# A minibinder on aminodeoxychorismate lyase

The binder covered a mostly helical surface of aminodeoxychorismate lyase from Actinomycetes, where leucine, alanine and proline side chains lay among charged residues and neighboring loops.

Target sequence: MSALLVVVVSAEGRAPAVVGVDEPVVAADDLGLTRGDGCFEGLRLVRGAAGAPGAVTVPNLEAHLARLQRSARSLDLPDDPAPWARALDAAAQQWAEGHPEHHEAAVKLSVTRGRPAPAGEAPQPTVLVTVSALDAGSSRARRDGVSVASMTRGYGPEAFAGAPWLLGGVKTLSYAVHTAAQREAARRGADDALFTAADGSLLEAPTASVLWVPGPGELRTVAQGDNGILGSTTQHLLFDRARRAGWRAEETDGTLADLRAAQVVLLTSAVRGPVRVVRLDGEPVSQHPAAASLTAELQELAGF

Starting binder, 65 residues: MSKDDDSPLSEEAILVVLKIKLRSKFGGKDYDSDEAYAVIDELLPDESEEVKKEVLKKYEEFLKQ

The predicted pose of the binder on its target:
């Protein structure tokens, strides 16, 4: 369990404010709480990456704000990123000044629909930024890899076609299915879940994209589209950098058999970065002799 | 505010992002207008030189607050 280090909140039209980490910050009728009606971004703070004393980097900041803007737009929420950027800036500054012992931290930037608006009035979102210590599990996963258990998402690979109300590709606060899947993976002795569509085609992990290296210099991930998976900011950054480094990086359809045949299988997310999958459904994967060196190369390209 | 569908950020959002990026790069050390412009150029690679210079002017005003 990671320590909560900084909390910044903006609600009911107020400017962002740093508050005590134990202070209650969400109204009991906030629709983010009562309905999961909102969106979020997970990102990180890194100390000293720029080399100047007191420097704090927010990796991939523009991509995170752009994705949050698309999520807010899909939810018919105000989509001006200025309030979000202000809250994030306040949180980063408080962390930089108050927590010098931490080199890295996890950030969750959440935007809710707020409290129910009076008829005819625009929503007044709650903006909430939390900064938490990076947990030891993330460091272990980067070093040692993770195990995954596959399970169905229950829908076909085109379930989101023509159905914008299903919110495919939108990072909503409605994460109960994702956390239930992670609990089921734990019951099976795995570190995380990996979703497949009803026809067995690959989708994504609850909080990460899946990547695989089918052969030398080849990098793959599942194509976003009518399957409703999230467009991953870390995967996009990694693929751009890998291409410049000579990789053939492509988005395509995939199967569990593709993962079992791959030289290395990875999960990737904005806080943890790329991590090697060492077991899939109890069986070893990523068994190529180069798997560890390929993982390290891809981690470095992603900025981890 | 611009109505261009290609613009990723509002003017105020751009200024706050610049503050974050300049703090990341310089960590509280002084920097000159050319150094700030370089960060603006990276952030807004598709904008005209005139727009980037206006952003720099507005950023310098933003810092006085």
């Amino acid at each position: 369990m990671s320590a909560l280090l900084v909390v910044v909140v903006s609600a009911e039209g107020r400017a962002p404010a740093v508050v005590g980490v134990d202070e209650p910050v969400v109204a009991a009728d906030d629709l983010g709480l009562t309905r999961g009606d909102g969106c979020f971004e997970g990102l990180r703070l890194v100390r000293g990456a720029a080399g100047a004393p007191g420097a704090v980097t927010v990796p991939n900041l523009e991509a995170h704000l752009a994705r949050l803007q698309r999520s807010a737009r899909s939810l018919d929420l105000p989509d001006d990123p200025a309030p979000w950027a202000r809250a994030l800036d306040a949180a980063a500054q408080q962390w930089a000044e108050g927590h010098p012992e931490h080199h890295e931290a996890a950030v969750k930037l959440s935007v809710t629909r707020g409290r129910p608006a009076p008829a005819g009035e625009a929503p007044q979102p709650t903006v909430l930024v939390t900064v938490s210590a990076l947990d030891a599990g993330s460091s272990r996963a980067r070093r040692d890899g993770v195990s995954v258990a596959s399970m169905t998402r229950g829908y076909g690979p085109e379930a989101f076609a023509g159905a914008p109300w299903l919110l495919g590709g939108v990072k909503t606060l409605s994460y109960a299915v994702h956390t239930a899947a992670q609990r089921e993976a734990a019951r099976r002795g795995a570190d995380d879940a990996l979703f497949t569509a009803a026809d067995g085609s690959l989708l994504e992990a609850p909080t990460a994209s899946v990547l695989w290296v089918p052969g030398p210099g080849e990098l793959r991930t599942v194509a976003q589209g009518d399957n409703g998976i999230l467009g991953s900011t870390t995967q996009h950054l990694l693929f751009d950098r890998a291409r410049r480094a000579g990789w053939r990086a492509e988005e395509t359809d995939g199967t569990l058999a593709d993962l079992r045949a791959a030289q290395v299988v990875l999960l990737t997310s904005a806080v943890r970065g790329p991590v090697r999958v060492v077991r899939l459904d109890g069986e070893p994967v990523s068994q190529h002799p180069a798997a560890a060196s390929l993982t390290a190369e891809l981690q470095e390209l992603a900025g981890f | 505010m611009s109505k261009d569908d290609d613009s990723p950020l509002s003017e105020e959002a751009i200024l706050v992002v610049l503050k974050i990026k300049l703090r990341s790069k310089f960590g509280g050390k002084d920097y000159d207008s050319d150094e700030a412009y370089a960060v603006i150029d990276e952030l807004l690679p598709d904008e005209s030189e005139e727009v980037k210079k206006e952003v720099l002017k507005k950023y310098e005003e933003f810092l006085k607050q």

The binder's first helix supplied most of the starting interface. Its A13, V16, V17 and I20 covered a patch including target L61, P81, A82 and A85, while its E12, K19, K21 and R23 formed salt bridges.

Every structure and outcome here was computed, and none was measured in an assay. In each round, a script mutated the best design so far, called the template. All mutations were in the binder.

## Round 1: M1G, D5Q, K21L

M1 and D5 had no lasting contacts, while K21 formed a salt bridge with target E62. The predicted effect of these mutations on binding was detrimental, and they were dropped.

L21 rested against target L61 and E62. Losing the charge pair may have mattered in this template, but K21L was not tested alone.

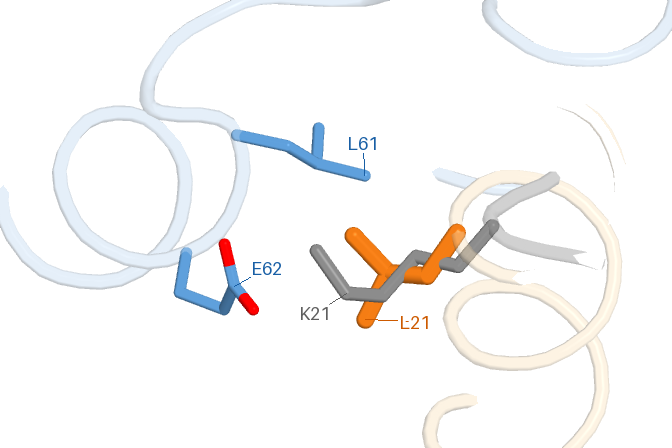
K21L beside target L61 and E62, with the old side chain gray, the new one orange and target residues blue. Here and below, any dashes link polar atoms that lie close in one sampled model; only those that persist from model to model count as bonds in the text.

## Round 2: D5Q, S7E, L9W

In the binder's N-terminal loop, D5 and S7 had no stable partners, and L9 touched target P81. Versus the template, this variant was predicted to bind far better, and it became the new template.

W9 kept the P81 contact, reached target E62 and L65, and hydrogen-bonded to Q69. E7 met target R73, and Q5 grazed R70. Tryptophan's broad ring and NH donor plausibly suited this partly polar patch, although the gain belonged to the three mutations together.

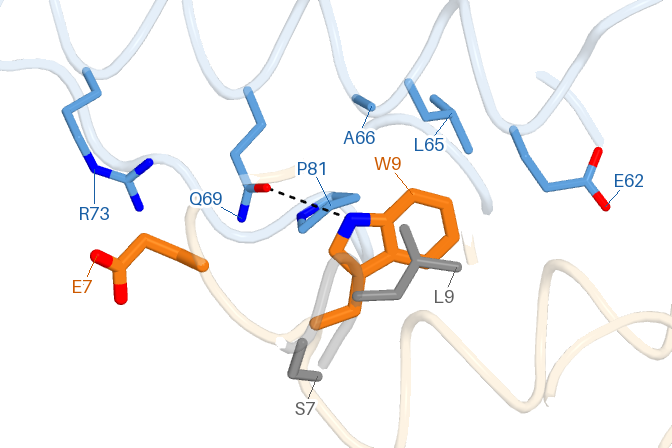
L9W and S7E with target E62, L65, A66, Q69, R73 and P81.

## Round 3: E12D, R23Y, L43N

E12 and R23 formed salt bridges with target R86 and D89, respectively, and L43 in helix 2 touched target E62. The computed change in binding was a large decrease, so the template stayed.

Both bridges vanished. D12 only skimmed target A82 and R86, Y23 brushed A55, V56 and A96, and N43 had no lasting contact. Aspartate was probably too short to pair well, and tyrosine lacked the positive charge.

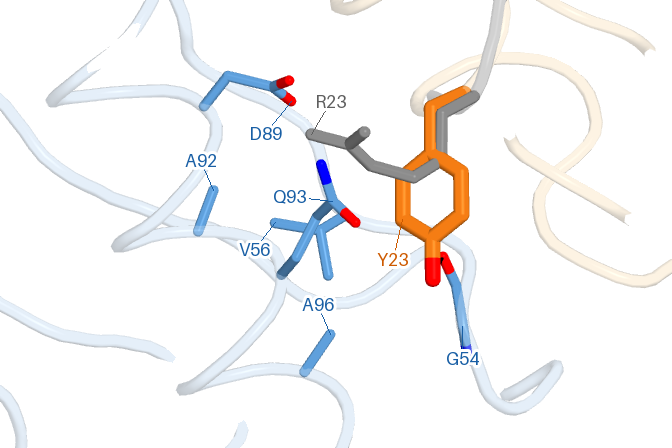
R23Y with target V56, D89, Q93 and A96.

## Round 4: I20M, D32T, L63I

I20 lay against target L61 and D89, while loop residue D32 and helix 3 residue L63 had no stable partners. Given these mutations, binding was expected to improve, and all three were carried forward.

M20 kept both contacts and added target L88, while T32 and I63 stayed off the interface. Flexible, unbranched methionine may have reached farther into the hydrophobic patch, though its contribution was not isolated.

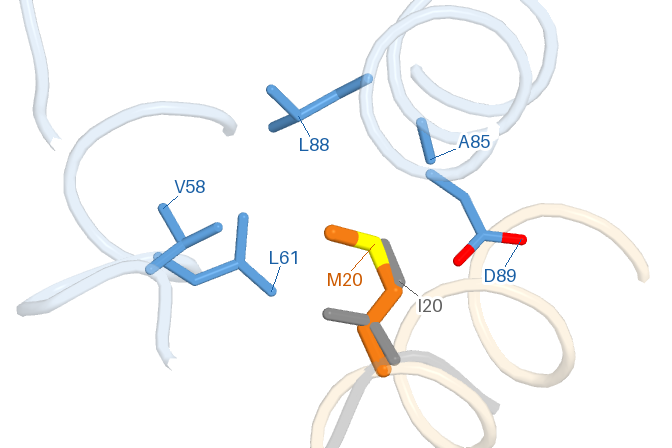
I20M among target V58, L61, A85, L88 and D89.

## Round 5: A13I, M20H, S24L

Along helix 1, A13 touched target P81 and A82, M20 touched L61, L88 and D89, and S24 hydrogen-bonded to T57. The variant's predicted affinity fell sharply, and it was discarded.

The binder could not be placed reliably, so no new contacts could be read. Crowding at the two small positions, or polar histidine beside the target's leucines, could have been responsible.

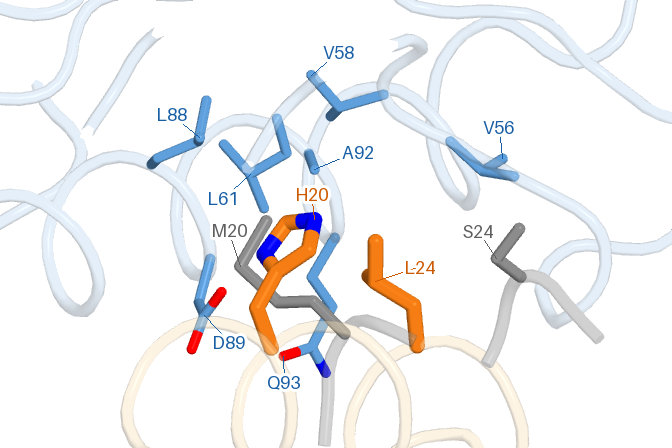
M20H and S24L with target V56, V58, L61, L88 and D89.

## Round 6: K29L, L43F

Loop residue K29 hydrogen-bonded to the backbone of target G51, and L43 touched target E62. The variant was modelled as neither a stronger nor a weaker binder, so the template was retained.

F43 still met E62, but L29 lost the G51 bond, and a backbone bond between binder G28 and target P53 also disappeared. These loop contacts apparently contributed little.

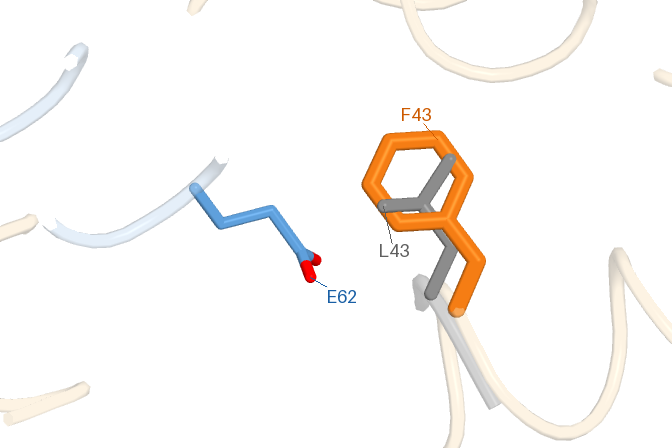
L43F beside target E62.

## Round 7: D6Y, K21H, G27F

D6 and K21 formed salt bridges with target R70 and E62, respectively, while loop residue G27 grazed target P53, G54 and A55. The predicted effect on binding was unfavorable, and the template stood.

Y6 and H21 both met target E62, the histidine with a hydrogen bond, and F27 rested on target A55. Both bridges were gone, and binder K19, S24 and G28 also lost contacts. The new rings may have disturbed how helix 1 sat.

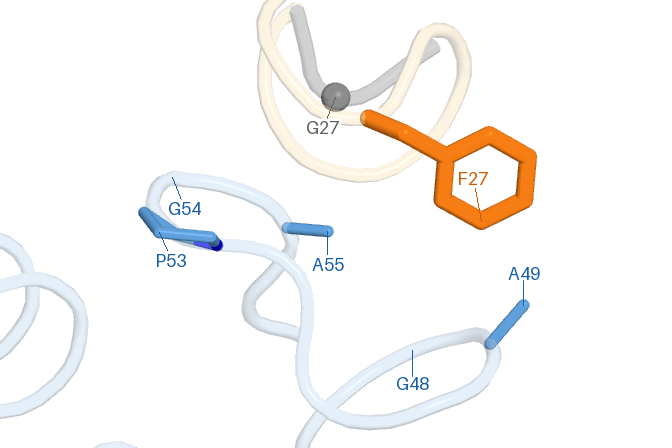
G27F near target P53, G54 and A55.

## Round 8: S10H, E12D

Just before helix 1, S10 hydrogen-bonded to target D80, while E12 touched target A82 and paired with R86. Versus the template, the variant was predicted to bind worse and was set aside.

H10 touched D80 without the hydrogen bond, and D12 again lost the salt bridge. Both polar interactions probably depended on side-chain geometry, since keeping the negative charge did not preserve the bridge.

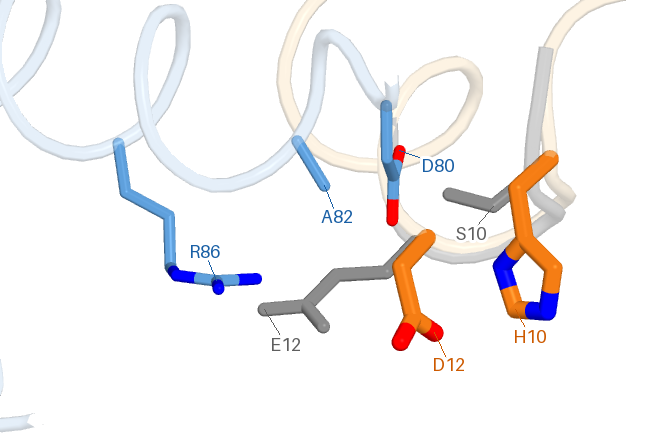
E12D and S10H with target D80, A82 and R86.

## Round 9: D4V, D6G

In the N-terminal loop, D4 had no lasting partner, and D6 paired with target R70. The computed change in binding was an increase, making this variant the template.

V4 settled against target E62, G6 made no stable contact, and binder Q5 now lay on target E62, A63 and A66. Binder E7, E12 and K19 lost some packing. Glycine's flexibility and less negative charge near E62 may have let the loop settle more favorably.

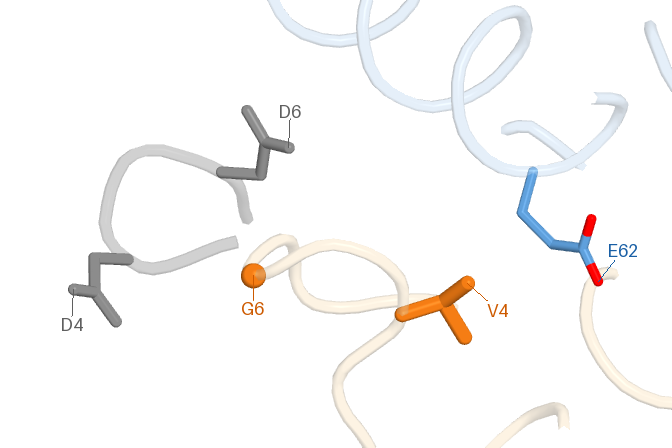
D6G and D4V with target E62, the old binder superimposed on the new pose.

## Round 10: K29L, V51T

K29 now only brushed target G51, and V51 in helix 3 was off the interface. Given these mutations, binding was expected to be essentially unaltered, and neither was kept.

Neither new residue held a contact with the target, which likely explained the tolerance.

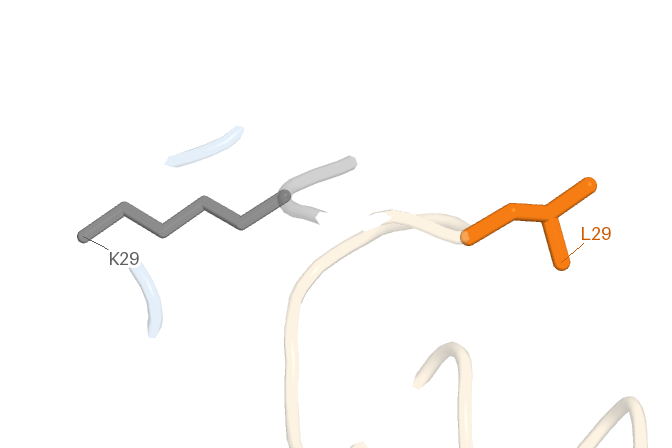
K29L with the old binder superimposed on the new pose and no target residue near enough to draw.

## Round 11: K29L, L43F

This pair returned on the newer template, where K29 grazed target G51 and L43 touched target E62. Predicted affinity was maintained, and the template did not change.

L29 had no stable partner, and F43 stayed on E62. Binder E7 gained a contact with target Q69, while R23 lost one with Q93. The aromatic ring seemingly offered the glutamate nothing beyond what leucine did.

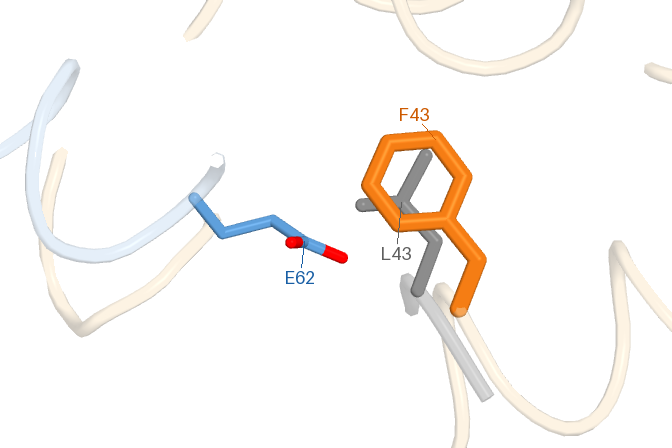
L43F next to target E62.

## Round 12: K21L, L43F

K21 and L43 both touched target E62, the lysine through a salt bridge. The variant was modelled as about as strong a binder as the template, which remained in place.

L21 and F43 both lay against E62, without the bridge. Set beside round 1, this suggested that the bridge's value depended on its surroundings, or that the other mutations had caused that earlier loss.

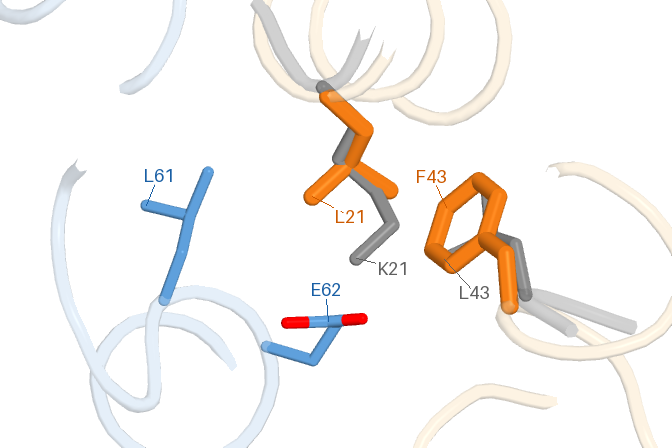
K21L and L43F with target L61 and E62.

## Round 13: K21L, K29L, L43F

The template's K21 and L43 contacted target E62, and K29 skimmed target G51. The predicted effect on binding was neutral, and the mutations were not adopted.

L21 only grazed E62, F43 kept that contact, and L29 reached target P53. Binder K19 gained packing against target D89, while V17 lost it against L61. These small exchanges may have cancelled out.

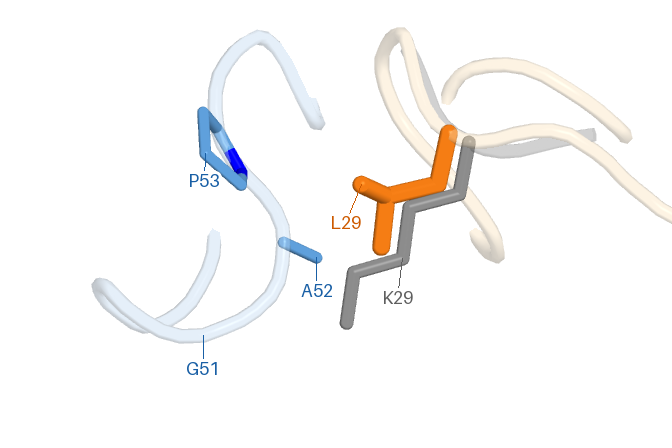
K29L beside target G51, A52 and P53.

## Round 14: E12A, R23K, L43I

E12 paired with target R86, R23 paired with D89 and touched Q93, and L43 met E62. Versus the template, the variant was predicted to bind about equally well, so it was not carried forward.

K23 preserved the D89 bridge and hydrogen-bonded to Q93, while A12 and I43 made only glancing contacts. The R86 bridge thus appeared dispensable here, so its loss alone might not explain rounds 3 and 8.

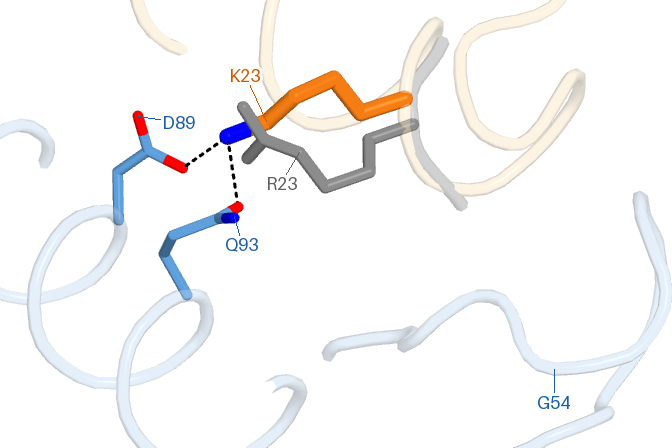
R23K with target G54, D89 and Q93.

## Round 15: L43F, E60K

L43 touched target E62, and E60 in helix 3 had no lasting contact. Computed binding showed essentially no change, and the template was kept.

F43 again met E62, and K60 stayed off the interface. Packing shifted around binder E7, K19 and R23, apparently with little net effect.

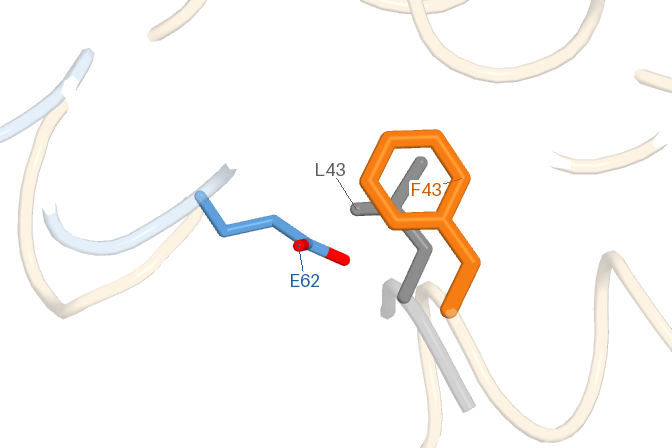
L43F against target E62.

## What this target wants from a binder

The best design came from round 9 and was predicted to bind far better than the start. It carried D4V, D5Q, D6G, S7E, L9W, I20M, D32T and L63I.

Final sequence: MSKVQGEPWSEEAILVVLKMKLRSKFGGKDYTSDEAYAVIDELLPDESEEVKKEVLKKYEEFIKQ

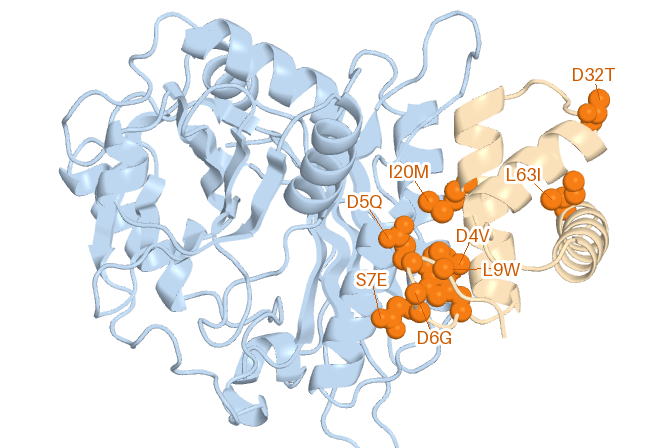
The final complex, with the target pale blue, the binder pale orange and side chains that differ from the start as orange spheres.

The predictions favored an interface built on helix 1 and the preceding loop. In that loop, they favored a large aromatic hydrogen-bond donor, W9, against target L65, Q69 and P81. Uncharged V4 and Q5 lay beside target E62, and acidic E7 paired with target R70 and R73.

Along the helix, the preferred design had small A13, nonpolar V16 and V17, and long, flexible M20 reaching target L61 and L88. Its serines at 10 and 24 hydrogen-bonded to target D80 and T57, and positive side chains at 19 and 23 faced target D89.

The predictions disfavored combinations that put bulk at binder positions 13 and 24 with histidine at 20, or aspartate at 12 with loss of S10 or the charge at 23. Adding rings at 6, 21 and 27 together also fared worse. Replacing K21 gave mixed results, while leucine at 29 and hydrophobic swaps at 43 brought no predicted gain. Because mutations came in groups, each single-position preference remained an inference.